# Side chains at the interface of a minibinder and a DUF433 protein

An arginine in a loop of the target, a bacterial DUF433 domain-containing protein, is the most distinctive residue of this binding site. It offers a partner both a positive charge and a long, partly nonpolar stem. The site also includes a methionine, a tyrosine, several leucines and some acidic residues.

Target sequence: MANLAKRITVDLEQCGGRPCIRGMRVRVTDVLDLLAVGLTPEQVISELPYVELDDVRACIRFASQRLDHTVVTEESSGLTPNCHLVLHFG

Starting minibinder, 67 residues: RLARMKYLFTKKIAYLEFVPLLDFGFSKEETAEKMRKHKEKKLKKAKPEDREIVERAYEAAIEKLLN

The predicted pose of the binder on its target:
Amino acid sequence: MANLAKRITVDLEQCGGRPCIRGMRVRVTDVLDLLAVGLTPEQVISELPYVELDDVRACIRFASQRLDHTVVTEESSGLTPNCHLVLHFG
Amino acid sequence: RLARMKYLFTKKIAYLEFVPLLDFGFSKEETAEKMRKHKEKKLKKAKPEDREIVERAYEAAIEKLLN
């Protein structure tokens, strides 16, 4: 849903330019890592009271869309000085 | 296996539960104090074999938040 995409924010000051949830210092990767260790979305929101079920879905959708259409502008981690395809947005 | 997974999981959850308070305007010190109070609540409910895991995980999460 288009409204899920609005739940993901990119703010250089708060997250170092990494995608985060609604301006908080909870990164998309943080939520995905919790899912990867075996938590269900319901368990994630039970553990993180400010995270909503739609936030978890937004993280999954964001990652899915970025992997399918990767614009490397959001990969400003220390791994990318050699990546000529790095594009900036945000 | 289980103890290490519990430690890493507990540390990550403790950090992620509280780090947004910095975005809500709380200081690192205020947030760390809240984390310590929450740790005590967790310790009261924890099984004896899990108490050290919980304590160490919260201490590590607090250190990460303060840095």
């Amino acid at each position: 849903m288009a409204n899920l995409a609005k739940r993901i924010t990119v703010d250089l000051e708060q997250c170092g330019g990494r995608p985060c949830i609604r301006g908080m210092r909870v990164r998309v990767t943080d939520v995905l890592d919790l899912l990867a260790v075996g938590l269900t979305p319901e368990q994630v929101i039970s553990e993180l009271p400010y995270v909503e079920l739609d936030d978890v879905r937004a993280c999954i959708r964001f990652a899915s869309q970025r992997l399918d259409h990767t614009v490397v502008t959001e990969e400003s981690s220390g791994l990318t000085p050699n990546c000529h395809l790095v594009l900036h947005f945000g | 296996r289980l103890a290490r997974m519990k430690y890493l999981f507990t540390k990550k959850i403790a950090y992620l539960e509280f780090v947004p308070l910095l975005d809500f305007g709380f200081s690192k010190e205020e947030t760390a104090e809240k984390m310590r109070k929450h740790k005590e609540k967790k310790l009261k409910k924890a099984k004896p074999e899990d108490r050290e895991i919980v304590e160490r995980a919260y201490e590590a999460a607090i250190e990460k938040l303060l840095n």

All complexes described here were computer models, so the binding outcomes drawn from them were predictions, not measurements.

The starting binder met the target with its first helix, which ran from target L34 and L39 to the loop carrying M24 and that arginine, R25. Each variant was a single edit of the current lead, meaning the best design up to that point, and was compared with it.

## 1. V to Y at position 19

Binder V19, which rested against target R25, was changed to tyrosine. The edit was predicted to weaken binding greatly and was dropped. The variant could not be placed on the target with confidence, so its contacts were unknown. A large aromatic ring may not have fitted the space beside the arginine.

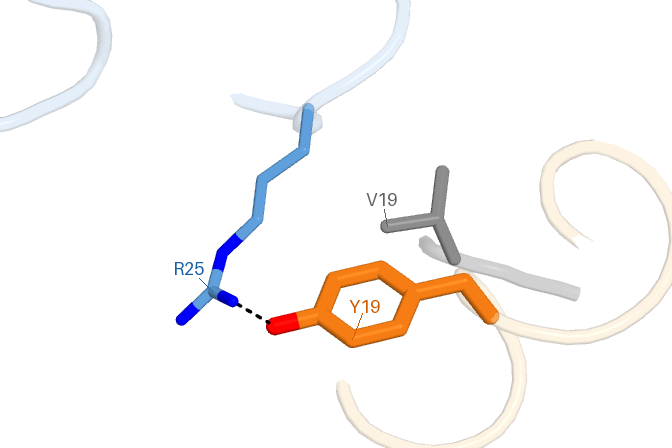
V to Y at position 19 beside target R25, with the old side chain in gray, the new one in orange and the target in blue. These views use one predicted model apiece and draw its polar contacts as dashes; the description keeps to bonds found in a majority of the models.

## 2. E to R at position 17

Arginine replaced binder E17, whose contact was with target P49. Predicted affinity rose sharply, and this variant became the current lead. R17 still touched P49 and added hydrogen bonds to the backbone of target S46 and E47. Arginine can donate hydrogen bonds to backbone carbonyls, which glutamate cannot, and removing a negative charge near E47 may also have helped.

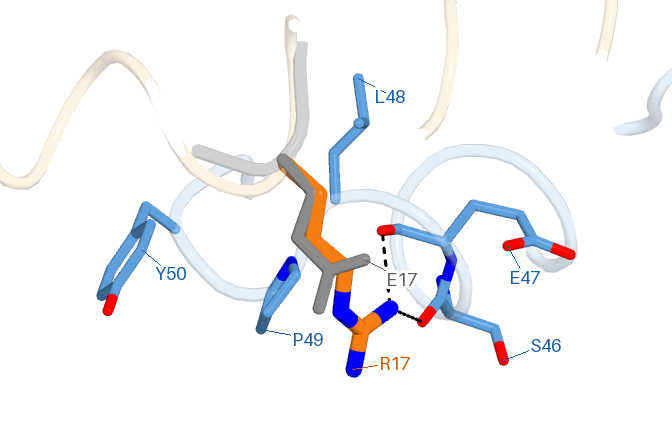
E to R at position 17, with target S46, E47 and P49.

## 3. P to Y at position 20

Binder P20 lay against target M24 and Y50 and was exchanged for tyrosine. Computed binding went down steeply, so proline stayed. Y20 touched the same target residues, and the backbone of binder L16 gained a hydrogen bond to Y50, but binder L21 and F24 lost their contacts with Y50. The bulkier ring probably disturbed the surrounding packing by more than the new bond could repay.

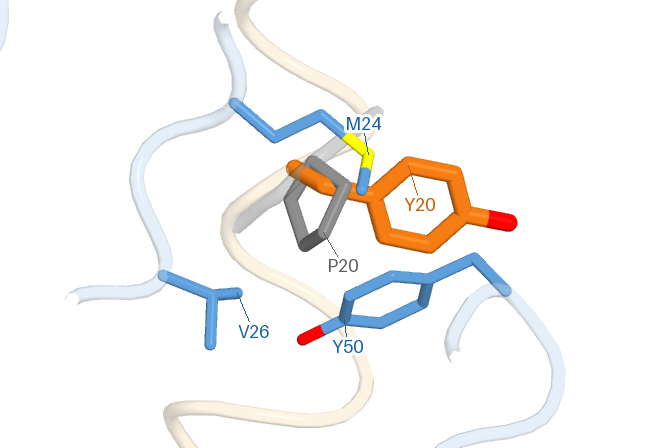
P to Y at position 20, with target M24, V26 and Y50.

## 4. L to S at position 16

Serine took the place of binder L16, which sat against target D30 and L48. The variant was expected to be a much weaker binder and was set aside. Modelling gave no reliable arrangement of the complex. A small polar side chain presumably could not supply the nonpolar surface that leucine brought to the middle of the interface.

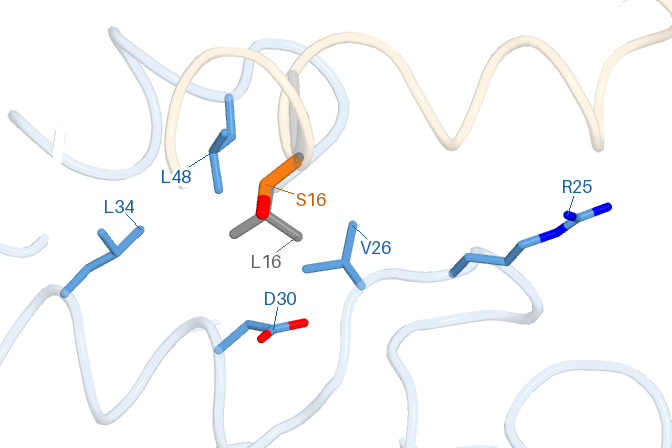
L to S at position 16, with the variant laid onto the earlier design's pose near target D30, L34 and L48.

## 5. L to M at position 16

The same binder leucine, in contact with target D30 and L48, was changed to methionine. This was predicted to destabilize the complex severely, and the current lead was unchanged. The binder's position on the target became uncertain. Methionine is nonpolar and similar in size but unbranched and more flexible, which suggested that leucine's shape mattered as well as its hydrophobicity.

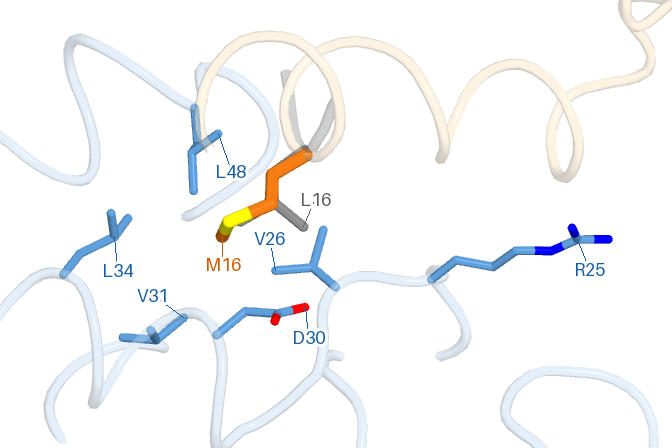
L to M at position 16, with target D30, V31, L34 and L48.

## 6. L to H at position 16

Histidine was substituted for binder L16, next to target D30 and L48. Predicted affinity fell far below that of the current lead, and leucine was retained. No dependable model of the bound state emerged. Although histidine could in principle hydrogen-bond to an aspartate, its flat, polar ring was likely a poor match for a space that suited leucine.

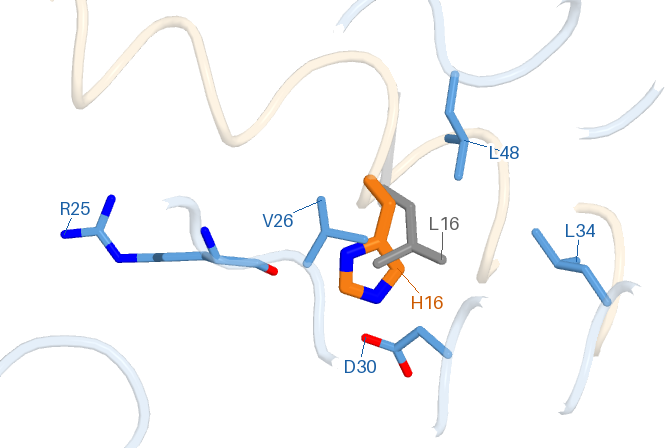
L to H at position 16, with target V26, D30, L34 and L48.

## 7. R to W at position 17

Binder R17, which touched target P49 and hydrogen-bonded to the backbone of S46 and E47, was changed to tryptophan. Computed binding went down by a wide margin, so arginine was kept. The variant's placement was too uncertain to yield contacts. A rigid indole probably could not reach the target backbone as arginine's flexible chain had.

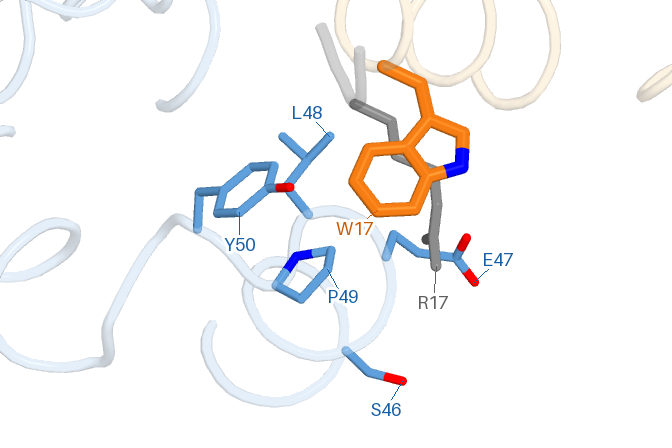
R to W at position 17, with target S46, E47, P49 and Y50.

## 8. F to L at position 24

In the current lead, binder F24 contacted target M24 and Y50, and this edit made it a leucine. The change was predicted to weaken binding substantially and was not kept. L24 made no lasting contact with the target, and binder L21 lost its contact with Y50. Leucine apparently lacked the reach and broad face that let phenylalanine hold this end of the interface together.

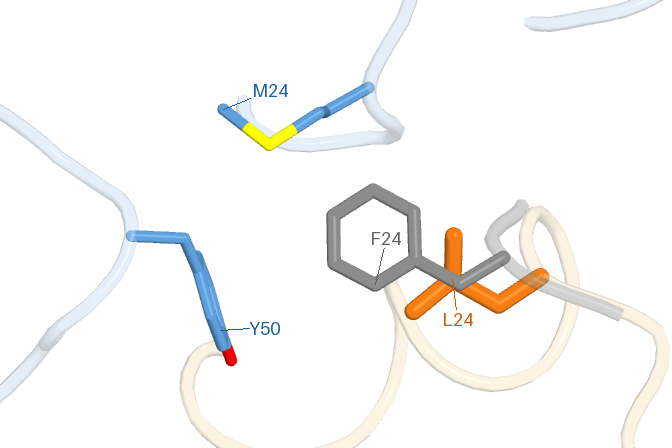
F to L at position 24, with target M24 and Y50.

## 9. L to G at position 22

Glycine replaced binder L22, which leaned on target R25. The result was expected to be a far weaker binder, and L22 remained. G22 only grazed the arginine. The loss of nonpolar cover over R25 was one plausible cause and glycine's tendency to loosen a helix was another, but this variant could not separate them.

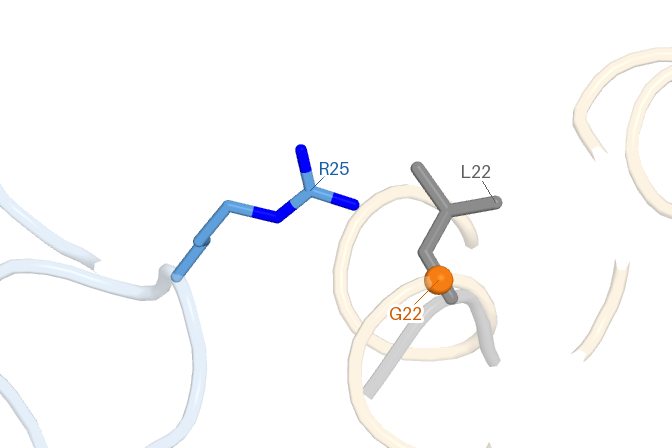
L to G at position 22, with target R25.

## 10. F to L at position 9

Binder F9, which lay across target L34, V37 and L39, was changed to leucine. The edit was predicted to strengthen binding and was carried forward alongside R17. L9 touched only L39, so the contacts did not explain the gain. Leucine may have fitted this edge of the site more easily, or favored the binder's helix.

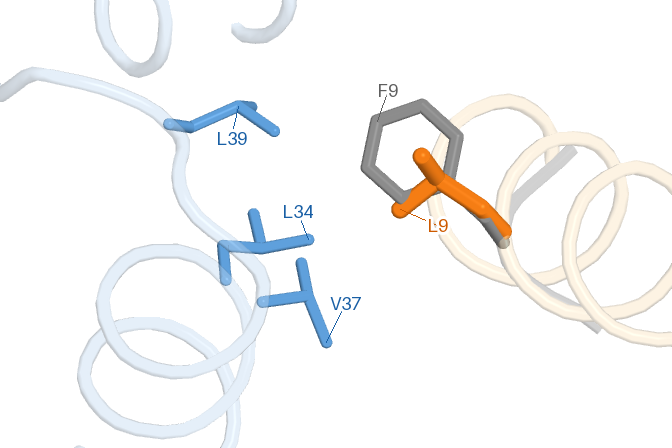
F to L at position 9, with target L34, V37 and L39.

## 11. D to E at position 23

Binder D23 was lengthened to glutamate. The aspartate had hydrogen-bonded to target Q14 and the backbone of R25, formed a salt bridge with R25, and nestled against M24 and R25. Predicted affinity fell sharply, and the edit was discarded. E23 kept the Q14 bond and both the salt bridge and packing with R25, but lost the backbone bond and the M24 contact. With the charge unchanged, the extra methylene probably put the carboxylate out of register with the loop.

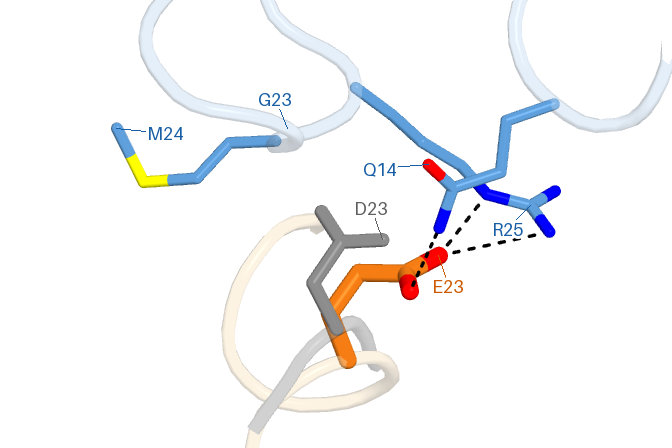
D to E at position 23, with target Q14, G23, M24 and R25.

## 12. V to A at position 19

Binder V19, in contact with target R25, was trimmed to alanine. Computed binding stayed about level, and the current lead kept its valine. A19 still reached R25. Taken with the tyrosine variant, this suggested that a small side chain was enough here and that there was little room for a large one.

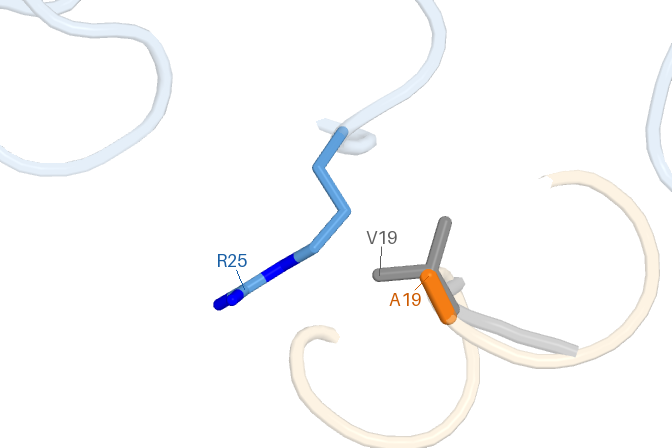
V to A at position 19, with target R25.

## 13. R to P at position 17

Proline replaced binder R17, which at this stage hydrogen-bonded to the backbone of target E47 and touched P49. The edit was predicted to destabilize the complex greatly and was rejected. No trustworthy binding arrangement was found. Proline cannot donate a hydrogen bond, and it may also have bent the helix that carried the interface.

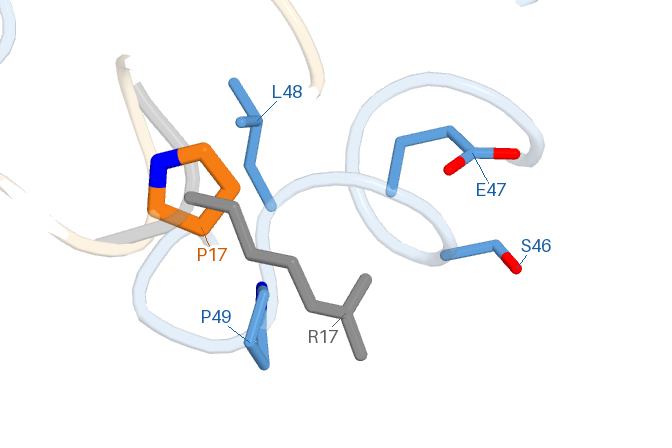
R to P at position 17, with target S46, E47, L48 and P49.

## 14. R to S at position 1

Binder R1, in the loop at the N-terminus, had no persistent contact with the target and was changed to serine. Predicted affinity rose, and S1 joined L9 and R17 in the current lead. Serine made no regular contact either, leaving the gain unexplained by the interface. Serine often caps the start of a helix, so an effect on the binder's own fold was possible.

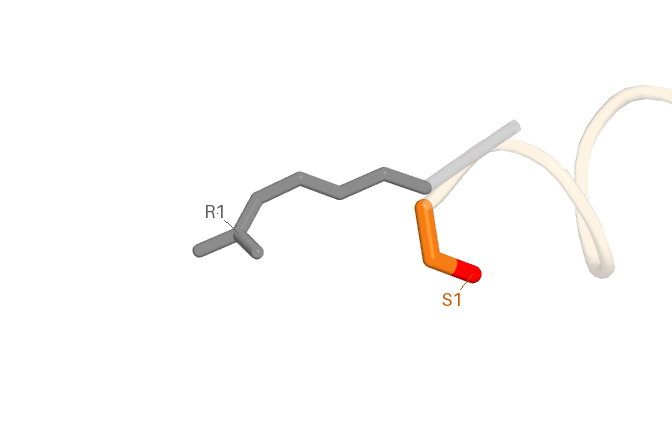
R to S at position 1, with no target residue close enough to be drawn.

## 15. D to Y at position 23

Tyrosine was put in place of binder D23, which engaged target Q14, M24 and both the backbone and side chain of R25. This variant was expected to be a much weaker binder and was not adopted. Y23 held no stable contact with the target. Binder K12, P20 and L21 also lost their contacts with target L34, M24 and Y50, respectively. Swapping a compact charged anchor for a bulky neutral ring seemed to have shifted the helix on the site.

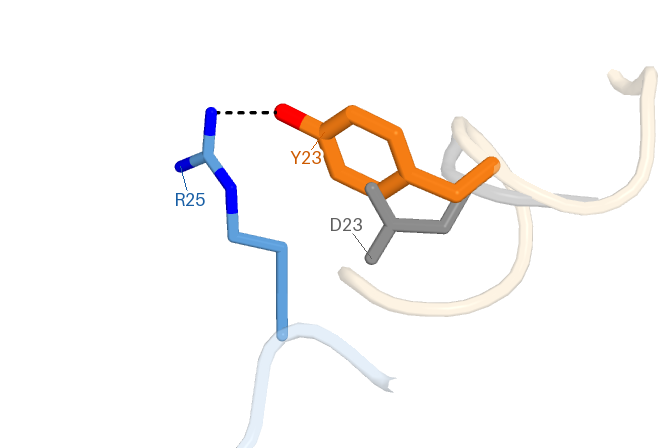
D to Y at position 23, with the old binder laid onto the new pose near target R25.

## 16. D to E at position 23

Glutamate again replaced binder D23, now in the design carrying S1, where the aspartate had the same contacts with target Q14, M24 and R25. Computed binding went down, though less steeply than in variant 11, and aspartate stayed. E23 again kept the Q14 bond, the salt bridge and its packing with R25 while losing the backbone bond and the M24 contact. Binder L22 also came away from R25. The repeat supported the inference that this loop suited the shorter acid.

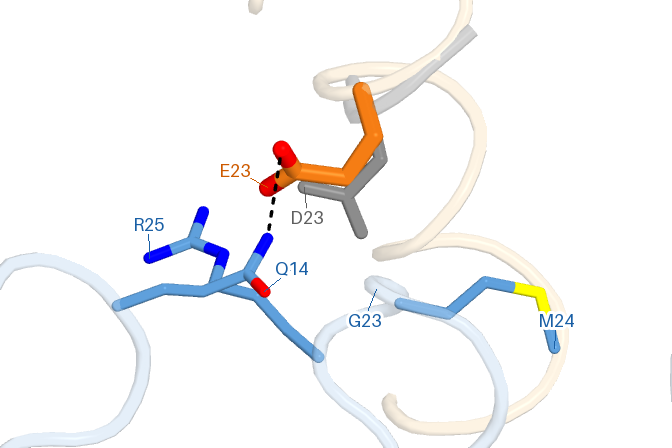
D to E at position 23, shown beside target Q14, G23, M24 and R25.

## 17. K to Y at position 11

Binder K11, on the first helix but without a consistent target contact, was changed to tyrosine. Predicted affinity was essentially unchanged, and the edit was not carried forward. Y11 did not engage the target either, probably because this position faced away from the site.

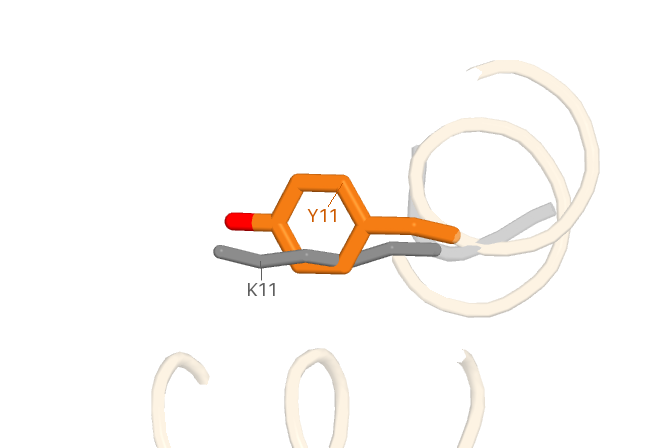
K to Y at position 11, with no target residue near enough to be shown.

## The final design

The best design overall was variant 14, which combined R to S at position 1, F to L at position 9 and E to R at position 17. It was expected to be a far stronger binder than the starting design, and its interface was modelled with confidence.

Final sequence: SLARMKYLLTKKIAYLRFVPLLDFGFSKEETAEKMRKHKEKKLKKAKPEDREIVERAYEAAIEKLLN

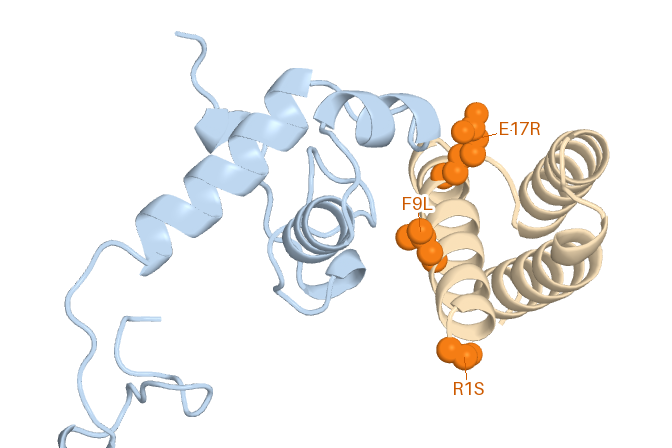
The whole final complex, with the target in pale blue, the binder in pale orange and the side chains that differ from the start as orange spheres.

## What this target wants from a binder

The predictions favored a helix with polar anchors that reached the target's backbone. Aspartate at binder position 23 engaged both the backbone and the charge of target R25, along with Q14. Arginine at position 17 bonded to the backbone of target E47 and lay against P49.

Around these anchors, the models preferred nonpolar side chains of particular shapes: leucine at binder position 16 against target D30 and L48, proline at 20 and phenylalanine at 24 against target M24 and Y50, and leucine at 22 with valine or alanine at 19 beside target R25. Away from this core, leucine was favored over phenylalanine at position 9, and serine over arginine at position 1. In the final model, binder K12 formed salt bridges with target D30 and D33 despite lying near the like charge of R27, while binder I13 and L21 touched target E47 and Y50, respectively. Those positions were never varied, so their importance was untested.

The predictions argued against tyrosine at binder positions 19, 20 and 23, glycine at 22, serine or histidine at 16, and glutamate, tryptophan or proline at 17. Even the conservative edits to methionine at 16, glutamate at 23 and leucine at 24 lowered predicted affinity, suggesting that the core of this site selected for length and shape as well as chemical class.